# Editing an antibody Fv against YafQ

The target is the bacterial mRNA interferase YafQ: MLRPVYTNQFKKDFKKAIRRGMKEEKLVNVISMLCRGETLPEANRDHKLVNSRNYRNVRECHIEPDWLLIYQIRESELVLELFRTGTHSELF

The starting Fv, numbered sequentially along each chain, is: VH: QVQLVQSGAEVKKPGASVKVSCKAFGYTFTYYYIHWVRQAPGQGLEWVGWINLNKGNTNYAQKFQGRVTMTRDTSISTAYMELSRLRSDDTAVYYCAREKVATKHLDIWGQGTMVTVSS VL: DIQMTQSPSSVSASVGDRVTIACRASESNSYFLNWYQQRPGKAPQLLIYADDILKSGVPSRFSGSGSGTDFTLTINSLQPEDFATYYCQQMSTHSVTFGGGTKLEIK

Predicted structure:
Amino acid sequence: MLRPVYTNQFKKDFKKAIRRGMKEEKLVNVISMLCRGETLPEANRDHKLVNSRNYRNVRECHIEPDWLLIYQIRESELVLELFRTGTHSELF
Amino acid sequence: QVQLVQSGAEVKKPGASVKVSCKAFGYTFTYYYIHWVRQAPGQGLEWVGWINLNKGNTNYAQKFQGRVTMTRDTSISTAYMELSRLRSDDTAVYYCAREKVATKHLDIWGQGTMVTVSS
Amino acid sequence: DIQMTQSPSSVSASVGDRVTIACRASESNSYFLNWYQQRPGKAPQLLIYADDILKSGVPSRFSGSGSGTDFTLTINSLQPEDFATYYCQQMSTHSVTFGGGTKLEIK
């Protein structure tokens, strides 16, 4: 099981999402699956981000259709790094 | 209902060992960490360590290294903490608490187990 | 490890008062700060997580604030059930640190 680590921006994004009424349990469930090394369901549309000037060597998945999680797995350190969460317009 | 139920109070002599249990109800046991936190009479909260209920790996506070062992039995959704070579200053209430992995807080606590060490 | 200093260690107040409890970390990290309430003879209960988010069912008279190394718990319009001990807490990747606690007593 990977240990999650946060960026300062992820902390702000998380609080913003919760204050907007987004259901925390949906985000927590996806993060927990990633920590366990499970393959996300097709509905989460998990994929590598390519050709992005904002994000390098990271993955994106959908908590909901317009609620994204930007993350990186650092396998040698057994760490799940959480970069950003929010709507597509907020993150890109 | 989500809860953690701990074993009953224990009275021990110095030099003995104690094993406290913490049974989980109402959620998927292996998806979480269990922390053990103790509180000596009239004192604050002191972290003892955690166990990853999925893999069974542990991390202990330095003060308890070599004296504490945390285990689990996933078939009965139960975590255990064993503290050896007891001394009088180990007298405390011992709590188990569930860590919510993604947000790293202790959201559900057991009722506590009083462990008294006296001669 | 991060050390958490809580102040005051105790405070006397009356029903209806506003109370502020401070928590200071020895260094800044990127993890959230949490607050717990412990009533006499009871287990601690989560009150506030992620610095300032109230756990479901916690009355709105409670609030958290702060960032970095300095954090505050505020109780507006104190009620009889609020007389308890309050602990701040932070996790690192592998360990946990609690503040020393603040005992809130009836005046």
């Amino acid at each position: 099981m990977l240990r999650p680590v946060y960026t300062n921006q992820f902390k702000k994004d998380f609080k913003k999402a919760i204050r907007r009424g987004m259901k925390e349990e949906k985000l927590v469930n996806v993060i927990s699956m990633l920590c366990r090394g499970e393959t996300l369901p097709e509905a989460n549309r998990d994929h590598k981000l390519v050709n992005s000037r904002n994000y390098r060597n990271v993955r994106e998945c959908h908590i909901e259709p317009d609620w994204l999680l930007i993350y990186q797995i650092r396998e040698s350190e057994l760490v799940l790094e959480l970069f950003r969460t929010g709507t597509h317009s907020e993150l890109f | 209902q989500v809860q953690l139920v701990q074993s009953g109070a224990e009275v021990k002599k110095p030099g003995a060992s104690v094993k406290v249990s913490c049974k989980a109800f109402g959620y998927t046991f292996t998806y979480y960490y269990i922390h053990w936190v103790r509180q000596a009479p009239g004192q604050g909260l002191e972290w003892v360590g955690w166990i990853n209920l999925n893999k069974g790996n542990t991390n202990y506070a330095q003060k308890f290294q070599g004296r504490v062992t945390m285990t689990r039995d996933t078939s009965i959704s139960t975590a255990y903490m064993e503290l050896s070579r007891l001394r009088s200053d180990d007298t405390a209430v011992y709590y188990c608490a569930r860590e919510k992995v993604a947000t790293k807080h202790l959201d559900i606590w057991g009722q506590g187990t009083m462990v008294t060490v006296s001669s | 490890d991060i050390q958490m200093t809580q102040s005051p260690s105790s405070v006397s107040a009356s029903v209806g008062d506003r109370v502020t409890i401070a928590c200071r970390a020895s260094e800044s990290n990127s993890y959230f700060l949490n607050w717990y309430q412990q009533r006499p003879g009871k287990a601690p209960q989560l009150l506030i997580y992620a610095d300032d988010i109230l756990k479901s069912g916690v009355p709105s008279r409670f609030s958290g604030s702060g960032s970095g190394t300095d954090f505050t718990l505020t109780i507006n319009s104190l009620q009889p059930e609020d007389f308890a001990t309050y602990y701040c807490q932070q996790m690192s990747t592998h360990s946990v640190t609690f503040g020393g606690g603040t005992k809130l007593e009836i005046k």

All structures here are computed models, and the binding outcomes are predictions drawn from them, not measurements.

## The target's N-terminus and nearby loops

The first mutant combines VH Y31H and VH N52D. VH Y31 rests against target R36, while VH N52 only grazes target M1. In the model, the pair makes the binder stickier, so it becomes the parent sequence.

VH H31 keeps the R36 contact. VH D52 settles against target M1 and hydrogen-bonds to its backbone, and VH Y33 gains a bond to that backbone too. A small acid plausibly suits the positively charged N-terminus, though this mutant cannot separate the edits.

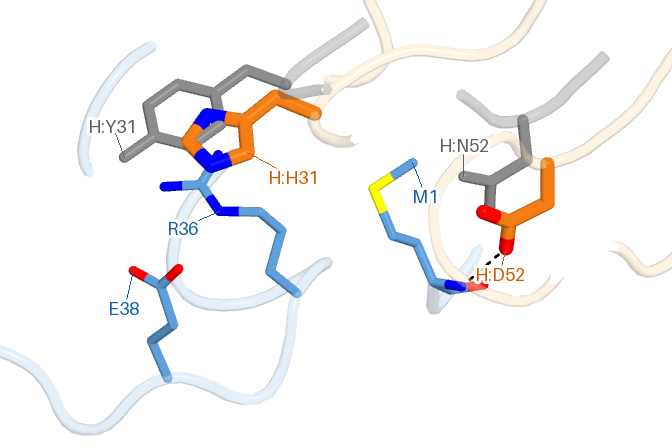
VH Y31H and VH N52D near target M1, R36 and E38, with old side chains gray, new ones orange and target residues blue. These views use one predicted model apiece and draw its polar contacts as dashes; the description keeps to bonds found in a majority of the models.

Next come VH Y32F and VL T93V. VH Y32 brushes target M1, and VL T93 lies against target R3, bonding to it through its own backbone. Predicted call: little effect on binding, so the parent sequence stays.

VH F32 remains peripheral. VL V93 keeps the backbone bond but loses the packing, and VL D51 loses its salt bridge to target K11, with no evident net cost.

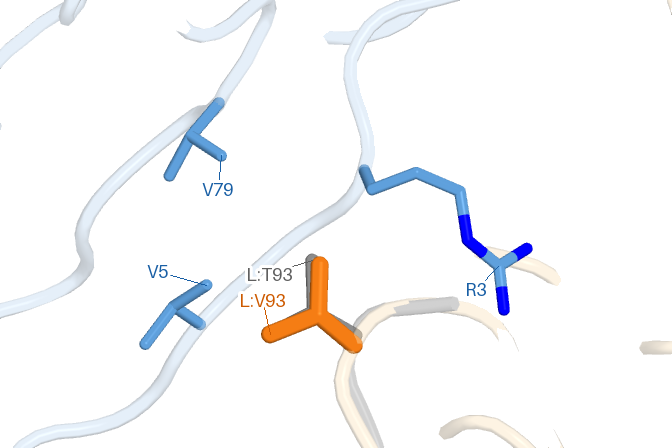
VL T93V beside target R3, V5 and V79.

VL T93V, at the same R3 contact, is now paired with VH H31Y, which reverts the histidine lying against target R36. This mutant's predicted affinity seems about the same as that of the parent sequence, and neither edit is kept.

Either ring can lean on target R36, and valine again preserves the backbone bond. The tolerated reversion suggests that VH N52D supplies most of the earlier gain.

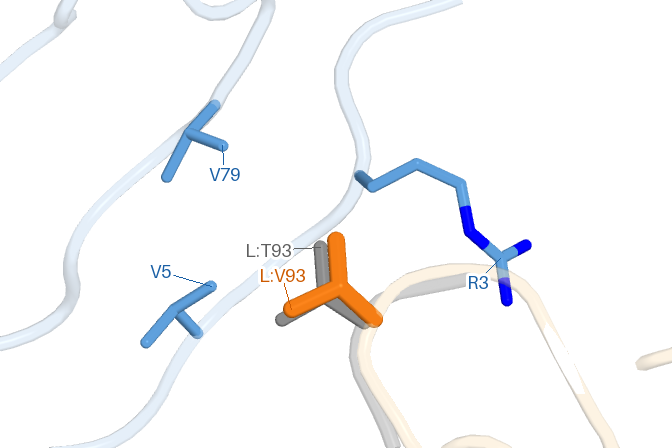
VL T93V with target R3, V5 and V79.

VH Y32H and VL Y31R replace a tyrosine skimming target M1 and another whose backbone bonds to target K11. Introducing them leaves computed affinity essentially unchanged, and the parent sequence stands.

VH H32 hardly reaches the target, and VL R31 keeps the backbone bond, which needs no particular side chain. VL S30 picks up a contact with target T7.

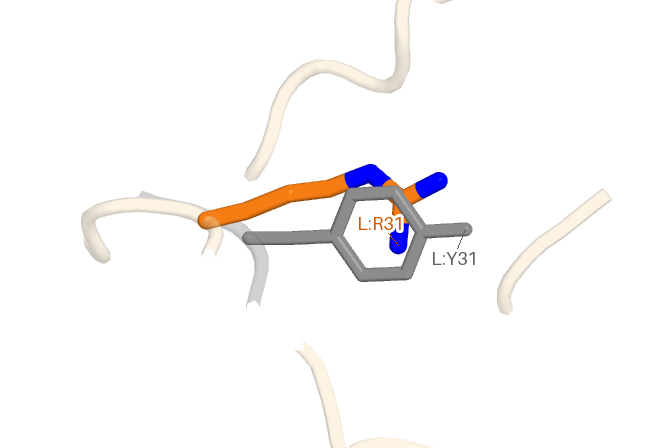
VL Y31R, with no target residue close enough to draw.

## Around target E24, F14 and R3

The next mutant carries VH W50Y and VL Y49F. VH W50 has no consistent target contact at this stage, whereas the framework residue VL Y49 touches target E24 and hydrogen-bonds to it. The predicted outcome against the parent sequence is a loss, and both edits are dropped.

VH Y50 reaches target R3. VL F49 still touches target E24 but lacks the hydroxyl needed to bond with it, a likely cost, although the VH edit may contribute.

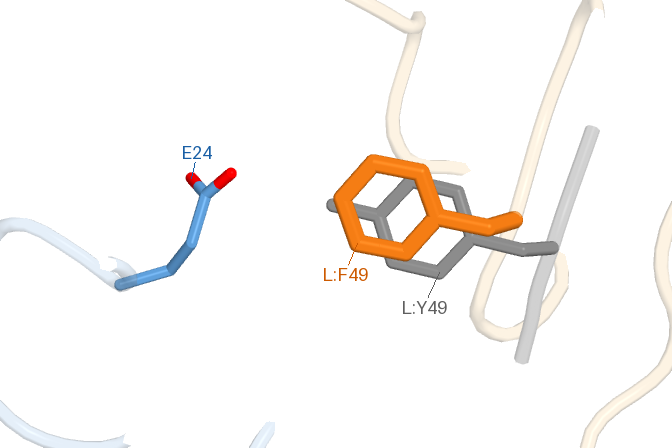
VL Y49F beside target E24.

Now take VH Y33R with VL I53L. VH Y33 lies against target M1 and R3 and bonds to the M1 backbone, while VL I53 contacts target F14. Modelled binding goes down, so the parent sequence is retained.

VH R33 keeps the hydrogen bond but loses the ring's packing, and the salt bridge from VH E99 to target R3 disappears. Another positive charge near R3 is probably unwelcome. New contacts from VL L53 to target I18 and from VL D52 to target R19 do not compensate.

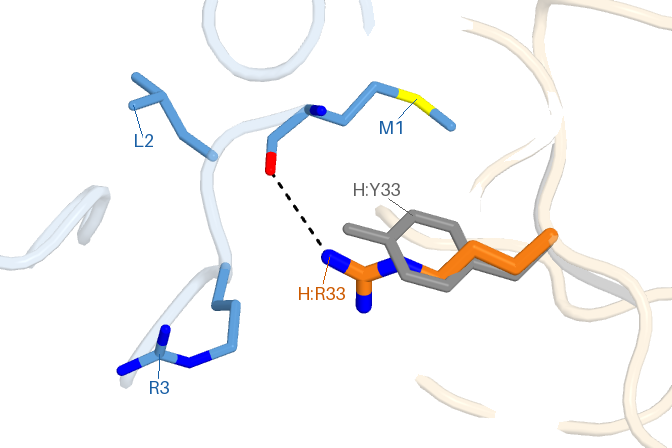
VH Y33R near target M1, L2 and R3.

VH K104M comes with VL S30N. VH K104 touches target P4 and bonds to its backbone, with its charge close to target R3; VL S30 skims target Y6 and N8. The modelled binder comes out stickier, and this mutant becomes the parent sequence.

VH M104 gives up the hydrogen bond but nestles against target R3, P4 and Y6, while VL N30 forms backbone-mediated bonds with target N8. VH W50 now meets target R3, and VH V101 trades target P4 for S32. Relief of charge repulsion and better loop anchoring are both plausible causes, and neither edit is tested alone.

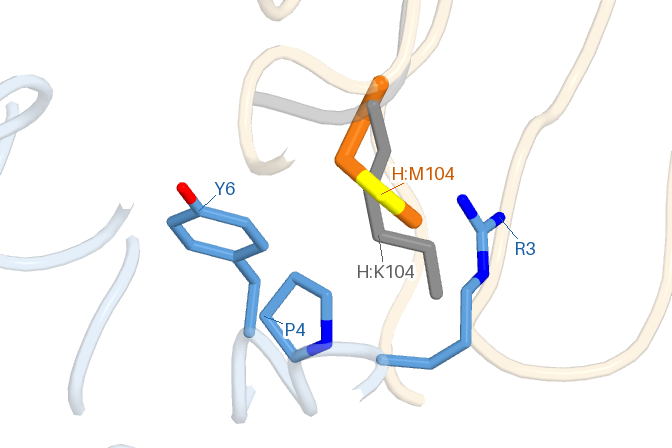
VH K104M among target R3, P4 and Y6.

## The VL loops at target N8, K11 and K15

VH Y32F and VL Y31F each remove a hydroxyl, from the residue grazing target M1 and the one backbone-bonded to target K11, respectively. The predicted call is no real change in binding, so neither is carried forward.

Both contacts survive, as expected if the hydroxyls do little. VL N29 and VL N30 lose some bonding to target N8, while VL N30 gains contact with target T7.

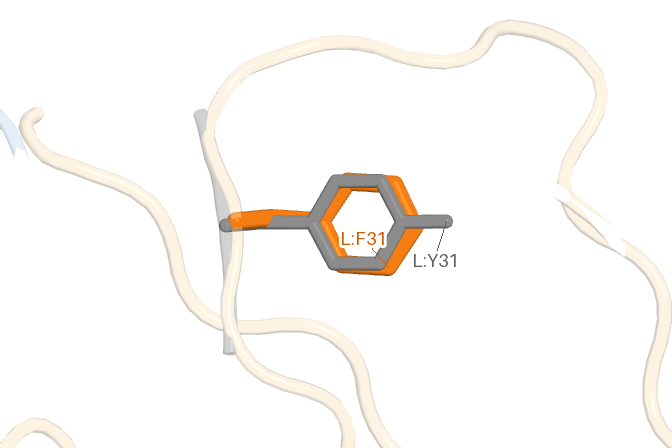
VL Y31F, with no target residue near enough to show.

Another mutant joins VH L53A, at a leucine with no lasting target contact, to VL Y31N, at the tyrosine backbone-bonded to target K11. Its computed affinity is lower than that of the parent sequence, which stays.

VH A53 remains uninvolved and VL N31 keeps the bond, but VL S28, N29 and N30 lose bonds to target N8. Either larger residue might support its loop's shape; the direct contacts do not explain the drop.

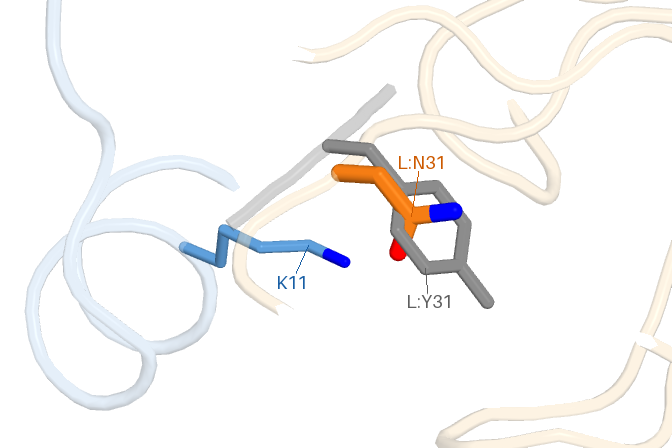
VL Y31N beside target K11.

VL Y31M changes that same tyrosine, alongside VL D51F, where the aspartate forms a salt bridge with target K11 and touches target K15. Introducing the pair decreases predicted affinity, and it is set aside.

VL M31 holds the backbone bond, but VL F51 can only lie against K11 without pairing with its charge. Backbone bonds to target N8 and K15 also vanish. This lysine-rich patch probably prefers an acid, though the methionine may share the blame.

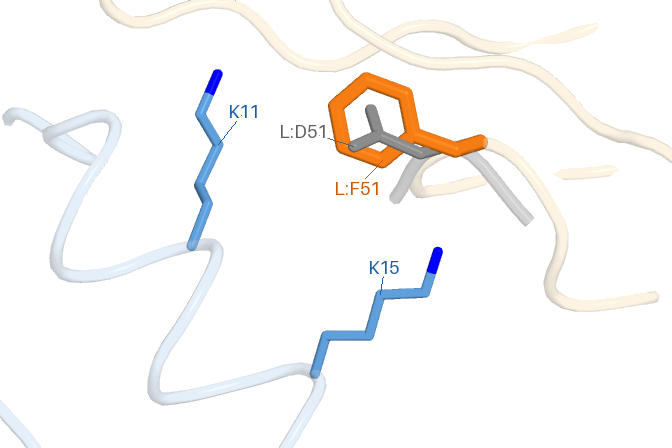
VL D51F near target K11 and K15.

## The rims at target M1, R36 and R19

VH H31D and VH D52Y replace the ring against target R36 and the acid bonded to the target M1 backbone. Relative to the parent sequence, the predicted result is a large loss, and neither edit is kept.

VH D31 makes no stable contact, despite a charge that might seem to suit R36. VH Y52 touches target M1 and R36 without the hydrogen bond, and VH Y33, W50 and N54 lose interactions with target M1 or R3. The bulky tyrosine may unsettle this whole cluster, compounding the missing ring at VH 31.

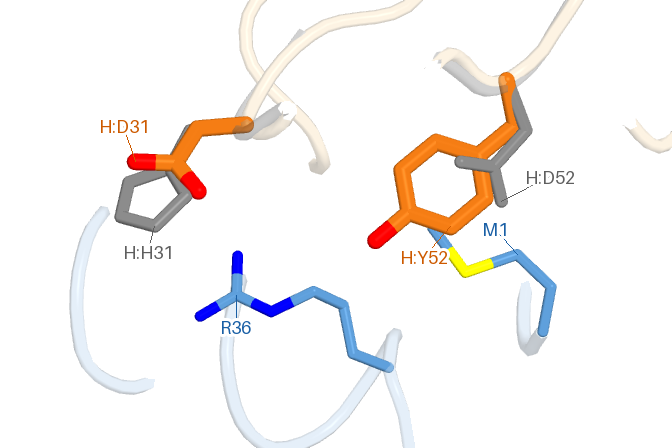
VH D52Y and VH H31D near target M1 and R36, with the old binder laid onto the new pose.

VH N54Q and VL D52E lengthen an amide touching target M1 and an acid salt-bridged to target K15. Expected binding stays put, as does the parent sequence.

VH Q54 still meets M1. VL E52 leans on K15 but moves its salt bridge to target R19, which looks like an even trade.

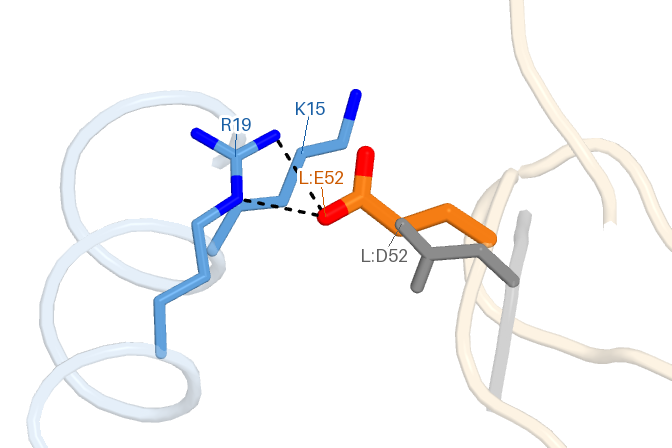
VL D52E with target K15 and R19.

## Target R3 to N8, and E24

VL Y31D is combined with VL T93V. VL Y31 bonds through its backbone to target K11; VL T93 by now touches target R3, P4 and V5 and hydrogen-bonds to R3 and the P4 backbone. The model makes this binder far less sticky, so the parent sequence holds.

VL D31 keeps its bond, but VL V93 loses its hydrogen bonding, and bonds to target N8 and S32 go too. Valine is tolerated in the earlier background, so either the threonine hydroxyl matters more in this one, or the aspartate disturbs its loop, or both.

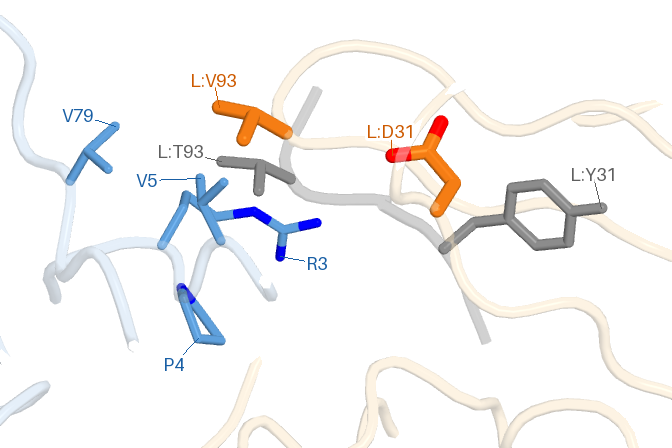
VL T93V and VL Y31D, with target R3, P4, V5 and V79.

VH W50Q and VL N30V alter the tryptophan against target R3 and the asparagine bonded to target N8. Predicted call: reduced binding, and the edits are discarded.

VH Q50 scarcely reaches R3, and VL V30 leaves N8, merely brushing target K11. VH V101 and VH M104 lose target S32 and Y6, respectively. Lost aromatic packing and lost polar anchoring could each contribute.

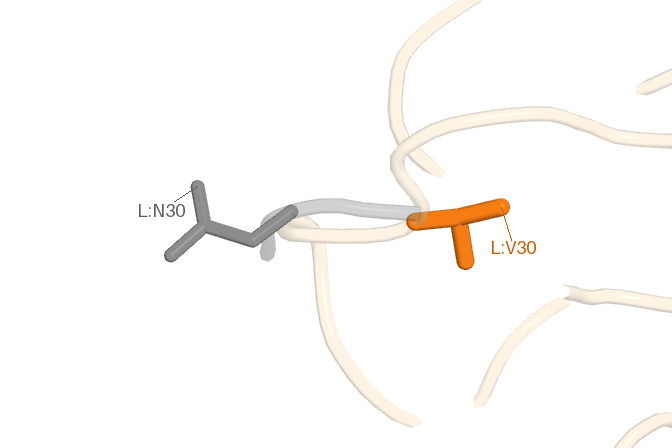
VL N30V, with the old binder laid onto the new pose and no target residue close enough to draw.

VH W50Q, again replacing the ring on target R3, is also tried with VL Y49K, at the tyrosine bonded to target E24. Modelled affinity is lower than for the parent sequence, which remains in place.

VL K49 forms a salt bridge with E24, but VH Q50 again makes only glancing contact, and VL bonds to target N8 are lost. The charge pair apparently cannot offset the missing rings, though lysine's own effect is unresolved.

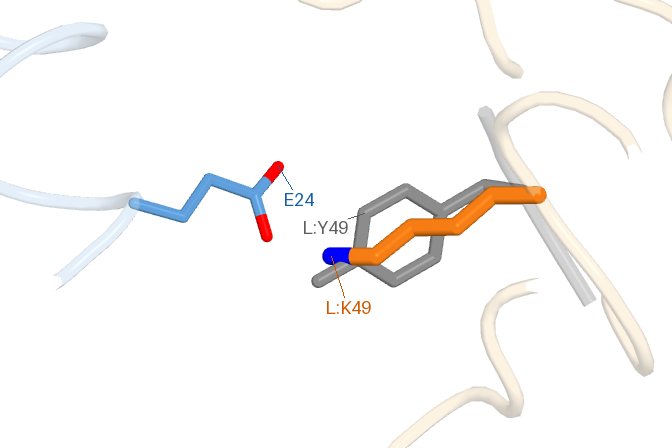
VL Y49K beside target E24.

## The whole interface

The best design carries VH Y31H, VH N52D, VH K104M and VL S30N. It is predicted to bind far better than the start, with a confidently modelled interface.

Its sequence is: VH: QVQLVQSGAEVKKPGASVKVSCKAFGYTFTHYYIHWVRQAPGQGLEWVGWIDLNKGNTNYAQKFQGRVTMTRDTSISTAYMELSRLRSDDTAVYYCAREKVATMHLDIWGQGTMVTVSS VL: DIQMTQSPSSVSASVGDRVTIACRASESNNYFLNWYQQRPGKAPQLLIYADDILKSGVPSRFSGSGSGTDFTLTINSLQPEDFATYYCQQMSTHSVTFGGGTKLEIK

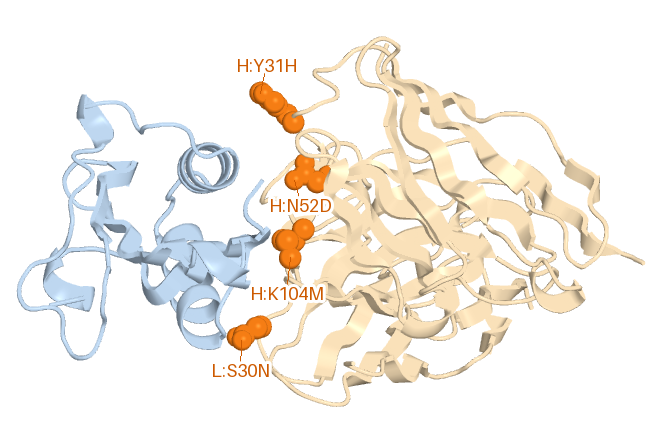
The final complex, with the target pale blue, the binder pale orange and side chains that differ from the start as orange spheres.

Around target M1 and R3, the predictions favor acids at VH 52 and 99, tyrosine at VH 33, tryptophan at VH 50 and uncharged methionine at VH 104. Histidine or tyrosine at VH 31 suits target R36. Elsewhere they favor hydrogen-bonding residues, with VL T93 at target P4, VL N30 at target N8 and VL Y49 at target E24, plus acids at VL 51 and 52 facing target K11 and K15.

VH 32 appears permissive, and VL 31 accepts tyrosine, phenylalanine or arginine. With the caveat that every edit comes paired, the predictions argue against positive charge near target R3, a bulky ring replacing the acid at VH 52 or VL 51, short polar residues at VL 31, and removing the hydroxyl that meets target E24.